# Antibody replacements against a sulfur carrier protein

The target is the molybdopterin synthase sulfur carrier subunit from Betaproteobacteria.

Target sequence: MPKINLRLFALLREQTGVDRESLQTSAQSVAALRAELVQRGGAWASLQESARFKAAINQTLAGEDHAIQDGDEVAFFPPVTGG

Starting antibody Fv, with heavy (HC) and light (LC) chains each numbered sequentially: VH: QVQLKQSGPGLVQPSQSLSITCTVSGFSLTSFWVHWVRQSPGKGLEWLGVILTDGFAIYNTPFTSRLSINKDNSKSQVFFKMNSLQSNDTAIYYCARPDDETDESFGYWGQGTLVTVSA VL: DILLTQSPVILSVSPGERVSFSCRASQSIGNNLHWYQQRTNGSPRLLIKYASQSVSGIPSRFSGSGSGTDFTLSINSVESEDIADYYCQQADGPPATFGAGTKLELK

A model of the two together, with the target as the first chain:
């Protein structure tokens, strides 16, 4: 199973309590990973709003269809300032 | 008054690196993201990347391998560096700030830095 | 990438006339569409944000409308200072993208 490095920023980091996380996942895309994380419940459910919470893979903007590979750094962040 | 002032004109040398400093005033780099956009004859206005308030940078796919954005909050400076320039990188390069803290529009722009890369 | 198609390429109008600029998105972007003016040798200037919201310092003759895929910028009475290129920009789907622009000329 691929192992990825999850990064959260700003409000997402504060609300979930997670800055960095190493995660084994069978998710093959940003959309699939988002859905997996939403299943955790609580503050993670906000990730369901994909228009609001954008993703990047290895510091490159990634759409919902973007593939996830072993060793990827996957970041989720709120729009604009992330205050 | 919000201002973004960019360093002077870029050099005209193929395969060289481009460095632009965007010095900001009237707002804090801890409160606003700063974006980079270029305007070229071939592709028009093109978003290049952004640096987040905590210093994490995110790049548009074509530029990830050769673009680096950093900043120094205490100096109010954002640093743009792009390596391996080619002739199709000839463009005016802008730094820009959102109109408001929650906006996804570009309300404030630097004056632009003309970069010409000869073939 | 979300493609923004602006039409027409050039608008030629007389002073005082109403003019409309069209921007069409390749997929729905809700209201996440913003309009800019760029005069010769100038930086882009934000005119309208989120399809129809006013921006501080922008003359009231500028207005915007539309949602989804079809958006319009209007100037209700064109002035000579409005000679410029006009661009739309979306931020709904990464990366942010811009249209190719519409040039406004006076007859």
């Amino acid at each position: 199973m691929p192992k990825i490095n999850l990064r959260l920023f700003a409000l997402l980091r504060e609300q979930t309590g997670v800055d960095r996380e190493s995660l084994q996942t069978s998710a093959q895309s940003v959309a699939a990973l988002r859905a997996e994380l939403v299943q955790r419940g609580g503050a993670w459910a906000s990730l369901q709003e994909s228009a609001r919470f954008k993703a990047a893979i290895n510091q490159t903007l990634a759409g919902e269809d973007h593939a996830i590979q072993d060793g990827d750094e996957v970041a989720f962040f709120p729009p604009v300032t992330g205050g | 008054q919000v201002q973004l002032k960019q360093s002077g004109p870029g050099l005209v040398q193929p395969s060289q690196s481009l460095s632009i400093t965007c010095t900001v005033s009237g707002f804090s780099l801890t409160s606003f993201w700063v974006h980079w956009v270029r305007q070229s004859p071939g592709k028009g206005l093109e978003w290049l990347g952004v640096i987040l308030t905590d210093g994490f940078a995110i790049y548009n796919t074509p530029f990830t391998s050769r673009l680096s954005i950093n900043k120094d909050n205490s100096k109010s400076q954002v640093f743009f560096k792009m390596n391996s320039l080619q002739s199709n990188d000839t463009a005016i390069y802008y730094c820009a700030r959102p109109d408001d803290e929650t906006d996804e529009s570009f309300g404030y722009w630097g004056q632009g830095t003309l970069v010409t890369v000869s073939a | 990438d979300i493609l923004l198609t602006q039409s027409p390429v050039i608008l030629s109008v007389s002073p005082g006339e109403r003019v409309s600029f069209s921007c069409r998105a390749s997929q729905s972007i809700g209201n996440n569409l913003h309009w800019y003016q760029q005069r010769t040798n100038g930086s882009p200037r934000l005119l309208i944000k989120y399809a129809s919201q006013s921006v501080s310092g922008i003359p009231s003759r500028f207005s915007g409308s539309g949602s989804g895929t079809d958006f319009t910028l209007s100037i209700n009475s064109v002035e000579s200072e409005d000679i410029a290129d006009y661009y739309c920009q979306q931020a709904d789907g990464p990366p942010a993208t811009f249209g190719a622009g519409t040039k406004l000329e006076l007859k």

Every structure and binding outcome here comes from prediction, not measurement.

## Design 1: HC Asp54 to Glu, LC Pro94 to Ile

HC Asp54 touches target Phe9 and forms a salt bridge with Arg13; LC Pro94 meets target Leu61. Would these replacements loosen the starting antibody's grip?

Result: No, its predicted grip tightens, and this becomes the template for further replacements. Both positions keep their contacts. HC Glu54 adds a hydrogen bond to the target's Ala10 backbone, and LC Ile94 reaches target Lys54. Longer reach may help at either site.

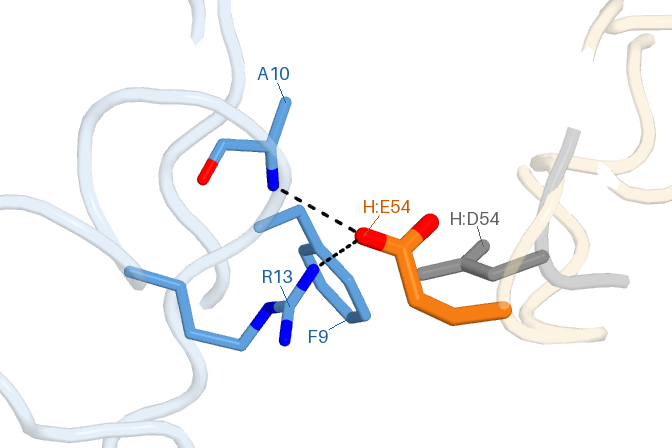
HC Asp54 to Glu, with the old side chain gray, the new one orange, and target Phe9, Ala10 and Arg13 blue. Only one of the repeated predictions is pictured each time, with dashes for its possible hydrogen bonds; the text goes by what most predictions agree on, which may be fewer bonds.

## Design 2: HC Leu52 to Thr, HC Glu54 to Asp

Both original residues lie against target Phe9. Is this version a better binder than the template?

Result: No, it is predicted to be far poorer. HC Thr52 has no stable contact, and HC Asp54 loses the bond to target Ala10. The shorter side chains probably leave this patch underfilled.

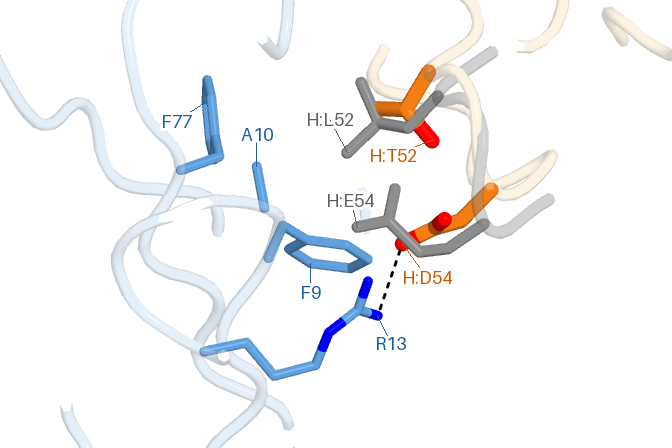
HC Leu52 to Thr and Glu54 to Asp, near target Phe9, Ala10, Arg13 and Phe77.

## Design 3: HC Leu52 to Ile, HC Glu104 to Asp

HC Leu52 touches target Phe9, and HC Glu104 touches target Pro79. Do these replacements make a better or worse binder?

Result: A worse one, by prediction. HC Ile52 still meets target Phe9, while HC Asp104 shifts to target Val80. The chemistry is conserved, so altered shape is the likely cost.

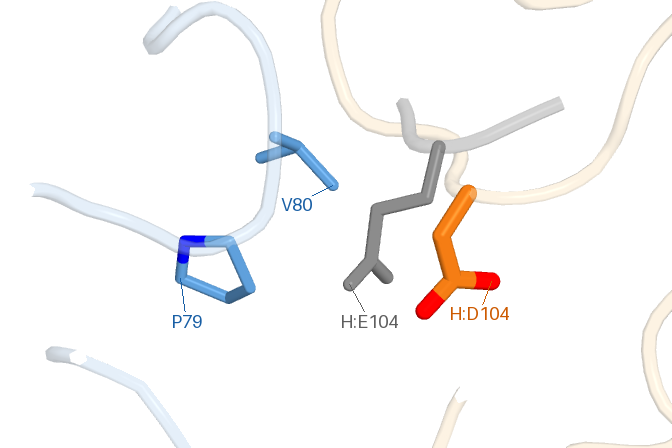
HC Glu104 to Asp, beside target Pro79 and Val80.

## Design 4: HC Glu54 to Leu, HC Asp103 to Tyr

HC Glu54 engages target Phe9, Ala10 and Arg13; HC Asp103 grazes target Val80. True or false: these replacements change binding very little.

Result: False; predicted binding deteriorates sharply. HC Tyr103 settles against target Pro79 and Val80, but HC Leu54 merely rests on target Arg13. Losing the salt bridge and hydrogen bond probably outweighs the added packing.

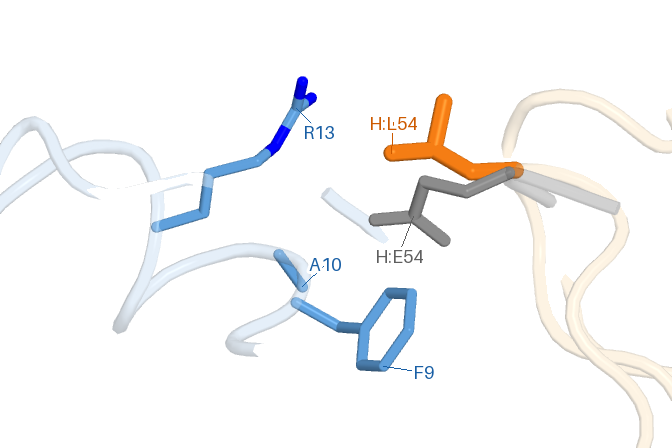
HC Glu54 to Leu, with target Phe9, Ala10 and Arg13.

## Design 5: HC Thr102 to Ile, HC Glu104 to Trp

HC Thr102 brushes target Val80, and HC Glu104 meets target Pro79. Would this variant lose grip?

Result: Yes, its modelled grip loosens. HC Ile102 lies against target Val80 and Thr81, but HC Trp104 leaves target Pro79 and hardly reaches Phe77. The bulky ring may fit poorly here.

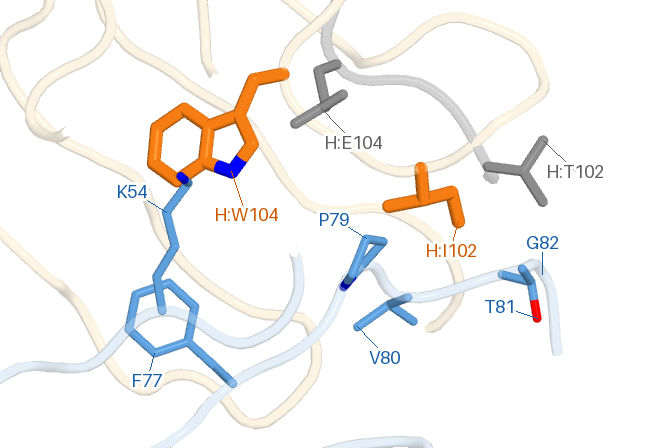
HC Thr102 to Ile and Glu104 to Trp, near target Phe77, Pro79, Val80 and Thr81.

## Design 6: HC Ser31 to Asp, HC Ile58 to Asn

HC Ser31 skims target Thr81, while HC Ile58 nestles among target Ala56, Leu61 and Phe77. Does this version outperform the template?

Result: No, it is predicted to bind far more poorly. No reliable binding arrangement emerges, so its contacts are unknown. Placing a polar amide in a hydrophobic patch is a plausible cause.

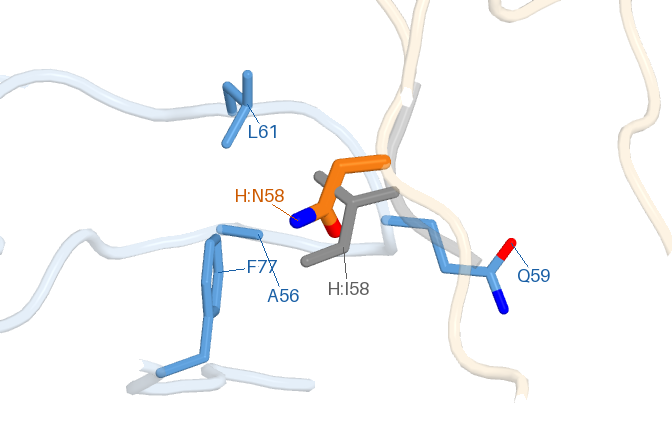
HC Ile58 to Asn, with target Ala56, Gln59, Leu61 and Phe77.

## Design 7: LC Asp92 to Gly, LC Gly93 to His

The backbone of LC Asp92 hydrogen-bonds to target Lys54, which LC Gly93 only grazes. Is the new binder better or worse?

Result: Worse, as modelled. Both new residues scarcely reach target Lys54. Losing the hydrogen bond, or the negative charge near that lysine, may be responsible.

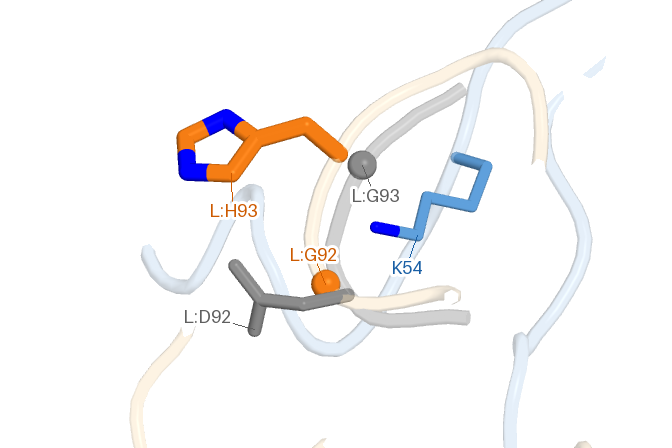
LC Asp92 to Gly and Gly93 to His, beside target Lys54.

## Design 8: HC Thr102 to Tyr, LC Pro95 to Ala

The original residues make only glancing contact, with target Val80 and Leu61 respectively. True or false: replacing them makes little difference.

Result: False; predicted binding improves, and this becomes the template. HC Tyr102 rests against target Gly82, while LC Ala95 remains peripheral. The backbone bond to target Lys54 passes from LC Asp92 to LC Gly93, and LC Ile94 trades target Lys54 for Gly63. Either the new ring contact or a resettled LC loop could explain the gain.

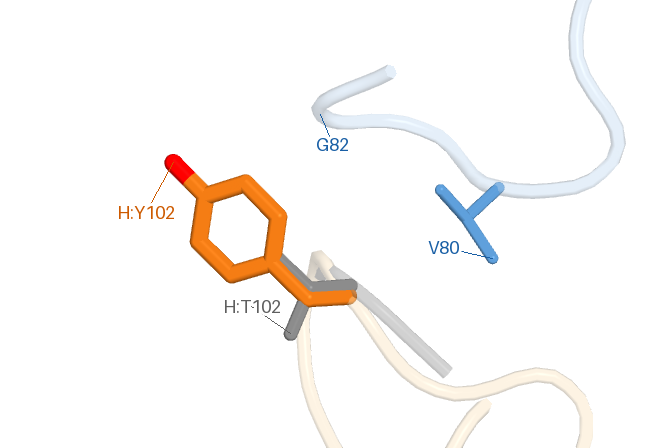
HC Thr102 to Tyr, with target Val80 and Gly82.

## Design 9: HC Phe56 to Leu, HC Tyr102 to Phe

HC Phe56 spans target Arg7, Phe9, Gln59, Glu73 and Ala75; HC Tyr102 meets target Gly82. Would these replacements weaken the grip?

Result: Yes, the computed grip weakens. HC Phe102 keeps its contact, but HC Leu56 retains only target Phe9 and Gln59, and HC Leu52 loses target Phe9. An aromatic ring probably covers these strands better.

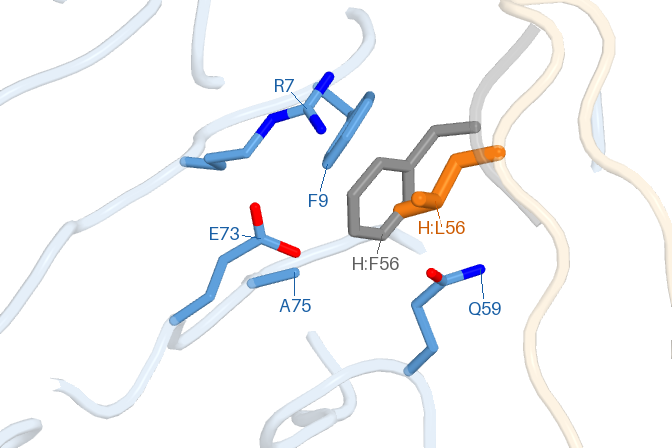
HC Phe56 to Leu, with target Arg7, Phe9, Gln59, Glu73 and Ala75.

## Design 10: HC Ser31 to Ile, HC Phe56 to Tyr

HC Ser31 skims target Thr81, and HC Phe56 lies across the target's strands. Is this version better than the template?

Result: No, they are predicted to be on par, and the template stays. HC Ile31 remains marginal. HC Tyr56 preserves the ring's contacts and hydrogen-bonds to target Glu73, perhaps only repaying the cost of displacing water.

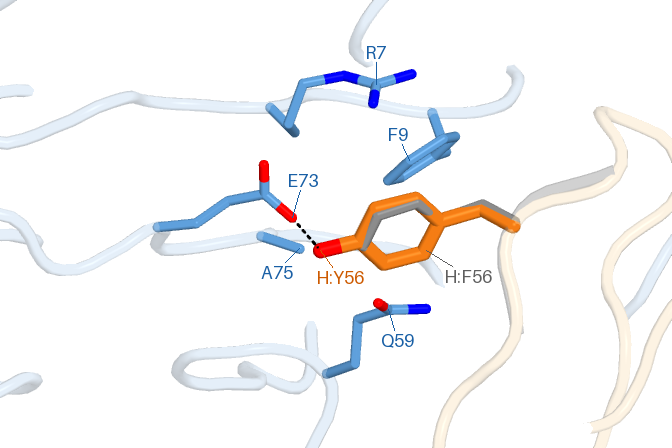
HC Phe56 to Tyr, with target Arg7, Phe9, Gln59, Glu73 and Ala75.

## Design 11: HC Tyr59 to Phe, LC Gly93 to Glu

HC Tyr59 leans on target Gln59 and pairs backbones with it and Leu61. The LC Gly93 backbone bonds to target Lys54. Do the replacements help or hurt?

Result: They hurt predicted binding greatly. HC Phe59 keeps its contacts, but LC Glu93 loses target Lys54 and LC Ile94 loses target Gly63. The LC loop may need glycine's flexibility, though the missing HC hydroxyl could also matter.

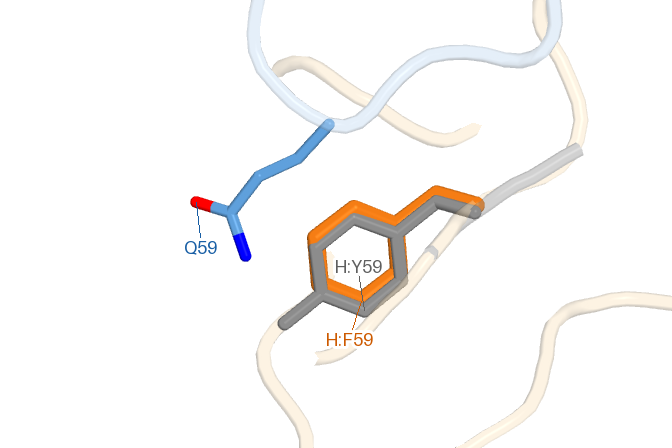
HC Tyr59 to Phe, beside target Gln59.

## Design 12: HC Ile58 to Phe, HC Glu101 to Asp

HC Ile58 contacts target Ala56, Leu61 and Phe77; HC Glu101 pairs backbones with target Thr81 and Gly82. True or false: binding hardly changes.

Result: False; modelled binding falls steeply. HC Phe58 gains target Phe9, Gln59 and Ala75 but loses Leu61. HC Asp101 swaps its pairing for a bond to the target's Gly83 backbone, and HC Tyr102 loses target Gly82. Crowding and a displaced target tail may both contribute.

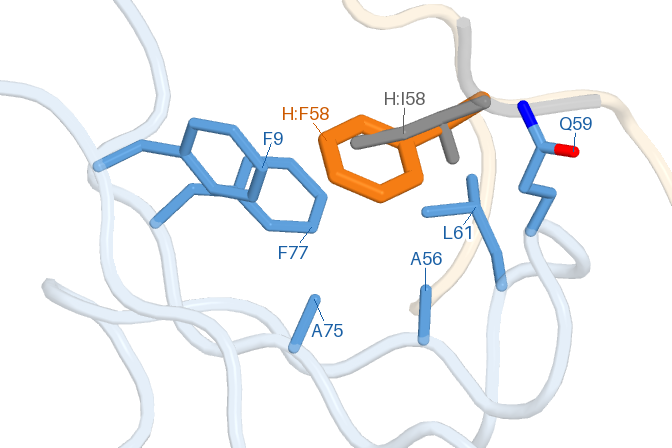
HC Ile58 to Phe, among target Phe9, Ala56, Gln59, Leu61, Ala75 and Phe77.

## Design 13: HC Trp33 to Tyr, HC Ile58 to Val

HC Trp33 lines target Pro79, Val80 and Thr81, bonding to the last through its backbone. HC Ile58 occupies the hydrophobic patch. Would these smaller residues lose grip?

Result: No, the predicted grip tightens, and this becomes the template. HC Tyr33 keeps the packing and bonds instead to the target's Pro78 backbone. HC Val58 retains its patch, and HC Leu52 gains target Phe77. The new bond or an easier fit may account for the improvement.

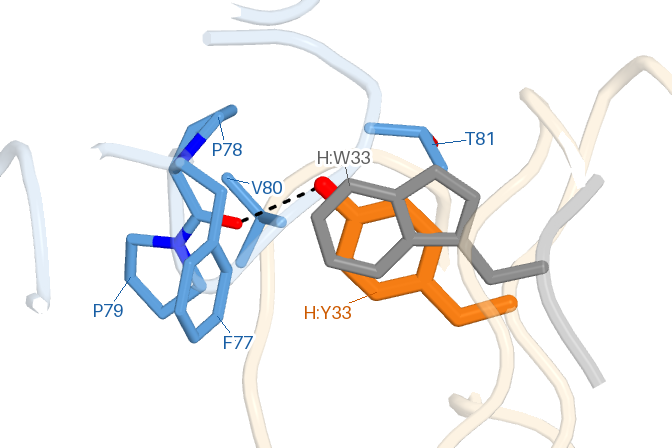
HC Trp33 to Tyr, along target Phe77 through Thr81.

## Design 14: HC Ala57 to Phe, HC Glu101 to Asn

Both original residues bond through their backbones, HC Ala57 to target Gln59 and HC Glu101 to target Thr81 and Gly82. Is this version the better binder?

Result: No, it is expected to be much poorer. HC Phe57 adds packing against target Gln59, and contacts around target Thr60 rearrange. HC Asn101 keeps the backbone pairing but loses a further bond to target Thr81. These modest shifts do not readily explain so large a drop.

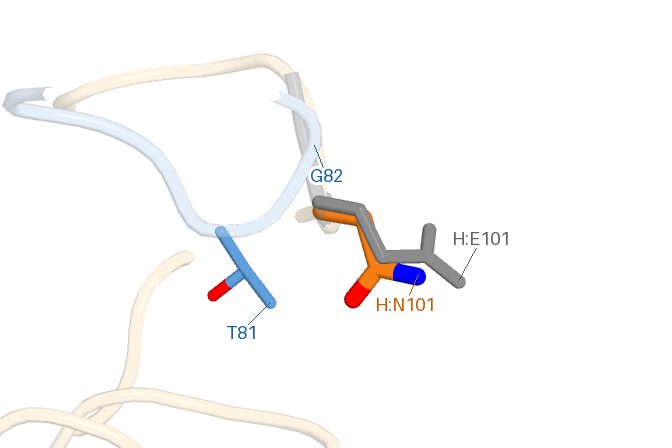
HC Glu101 to Asn, beside target Thr81 and Gly82.

## Design 15: HC Val58 to Trp, LC Ile94 to Tyr

HC Val58 meets target Ala56, Leu61 and Phe77; LC Ile94 meets target Leu61, Ala62 and Gly63. Do aromatic replacements make a better or worse binder?

Result: A far worse one in the prediction, with no dependable model of the complex. The large rings may overcrowd the space around target Leu61.

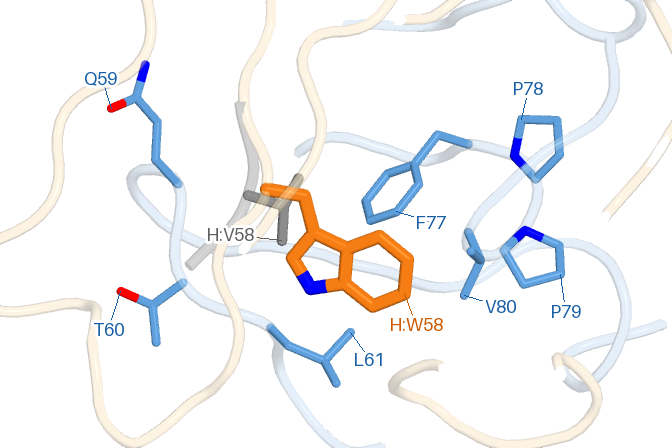
HC Val58 to Trp, near target Gln59 through Leu61 and Phe77 through Val80.

## What the predictions favor

Design 13 is the best overall and is predicted to bind far better than the start. It carries HC Trp33 to Tyr, Asp54 to Glu, Ile58 to Val and Thr102 to Tyr, plus LC Pro94 to Ile and Pro95 to Ala.

Final sequence: VH: QVQLKQSGPGLVQPSQSLSITCTVSGFSLTSFYVHWVRQSPGKGLEWLGVILTEGFAVYNTPFTSRLSINKDNSKSQVFFKMNSLQSNDTAIYYCARPDDEYDESFGYWGQGTLVTVSA VL: DILLTQSPVILSVSPGERVSFSCRASQSIGNNLHWYQQRTNGSPRLLIKYASQSVSGIPSRFSGSGSGTDFTLSINSVESEDIADYYCQQADGIAATFGAGTKLELK

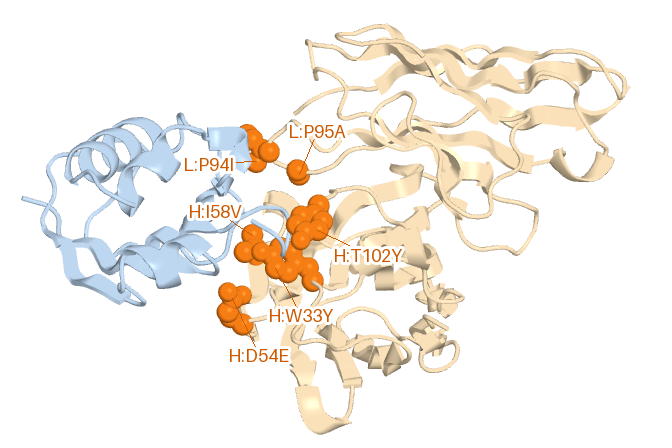
The final complex, with the target pale blue, the binder pale orange and side chains that differ from the start as orange spheres.

Because replacements come in pairs, preferences at single positions are inferences. Against the target's strands, the predictions favor leucine at HC 52, phenylalanine or tyrosine at HC 56, and a compact hydrophobic residue at HC 58. Glutamate at HC 54 reaches both target Arg13 and Ala10, while the backbones of HC 57 and 59 hold the target's Gln59 loop.

Along the target's tail, they favor tyrosines at HC 33 and 102 and glutamates at HC 101 and 104. Near target Lys54 and Leu61, they favor LC Gly93 and Ile94.

They argue against polar or aromatic residues at HC 58, shortening or neutralizing the favored glutamates, and adding a large side chain at LC 93. Extra packing seldom pays when it disturbs existing contacts.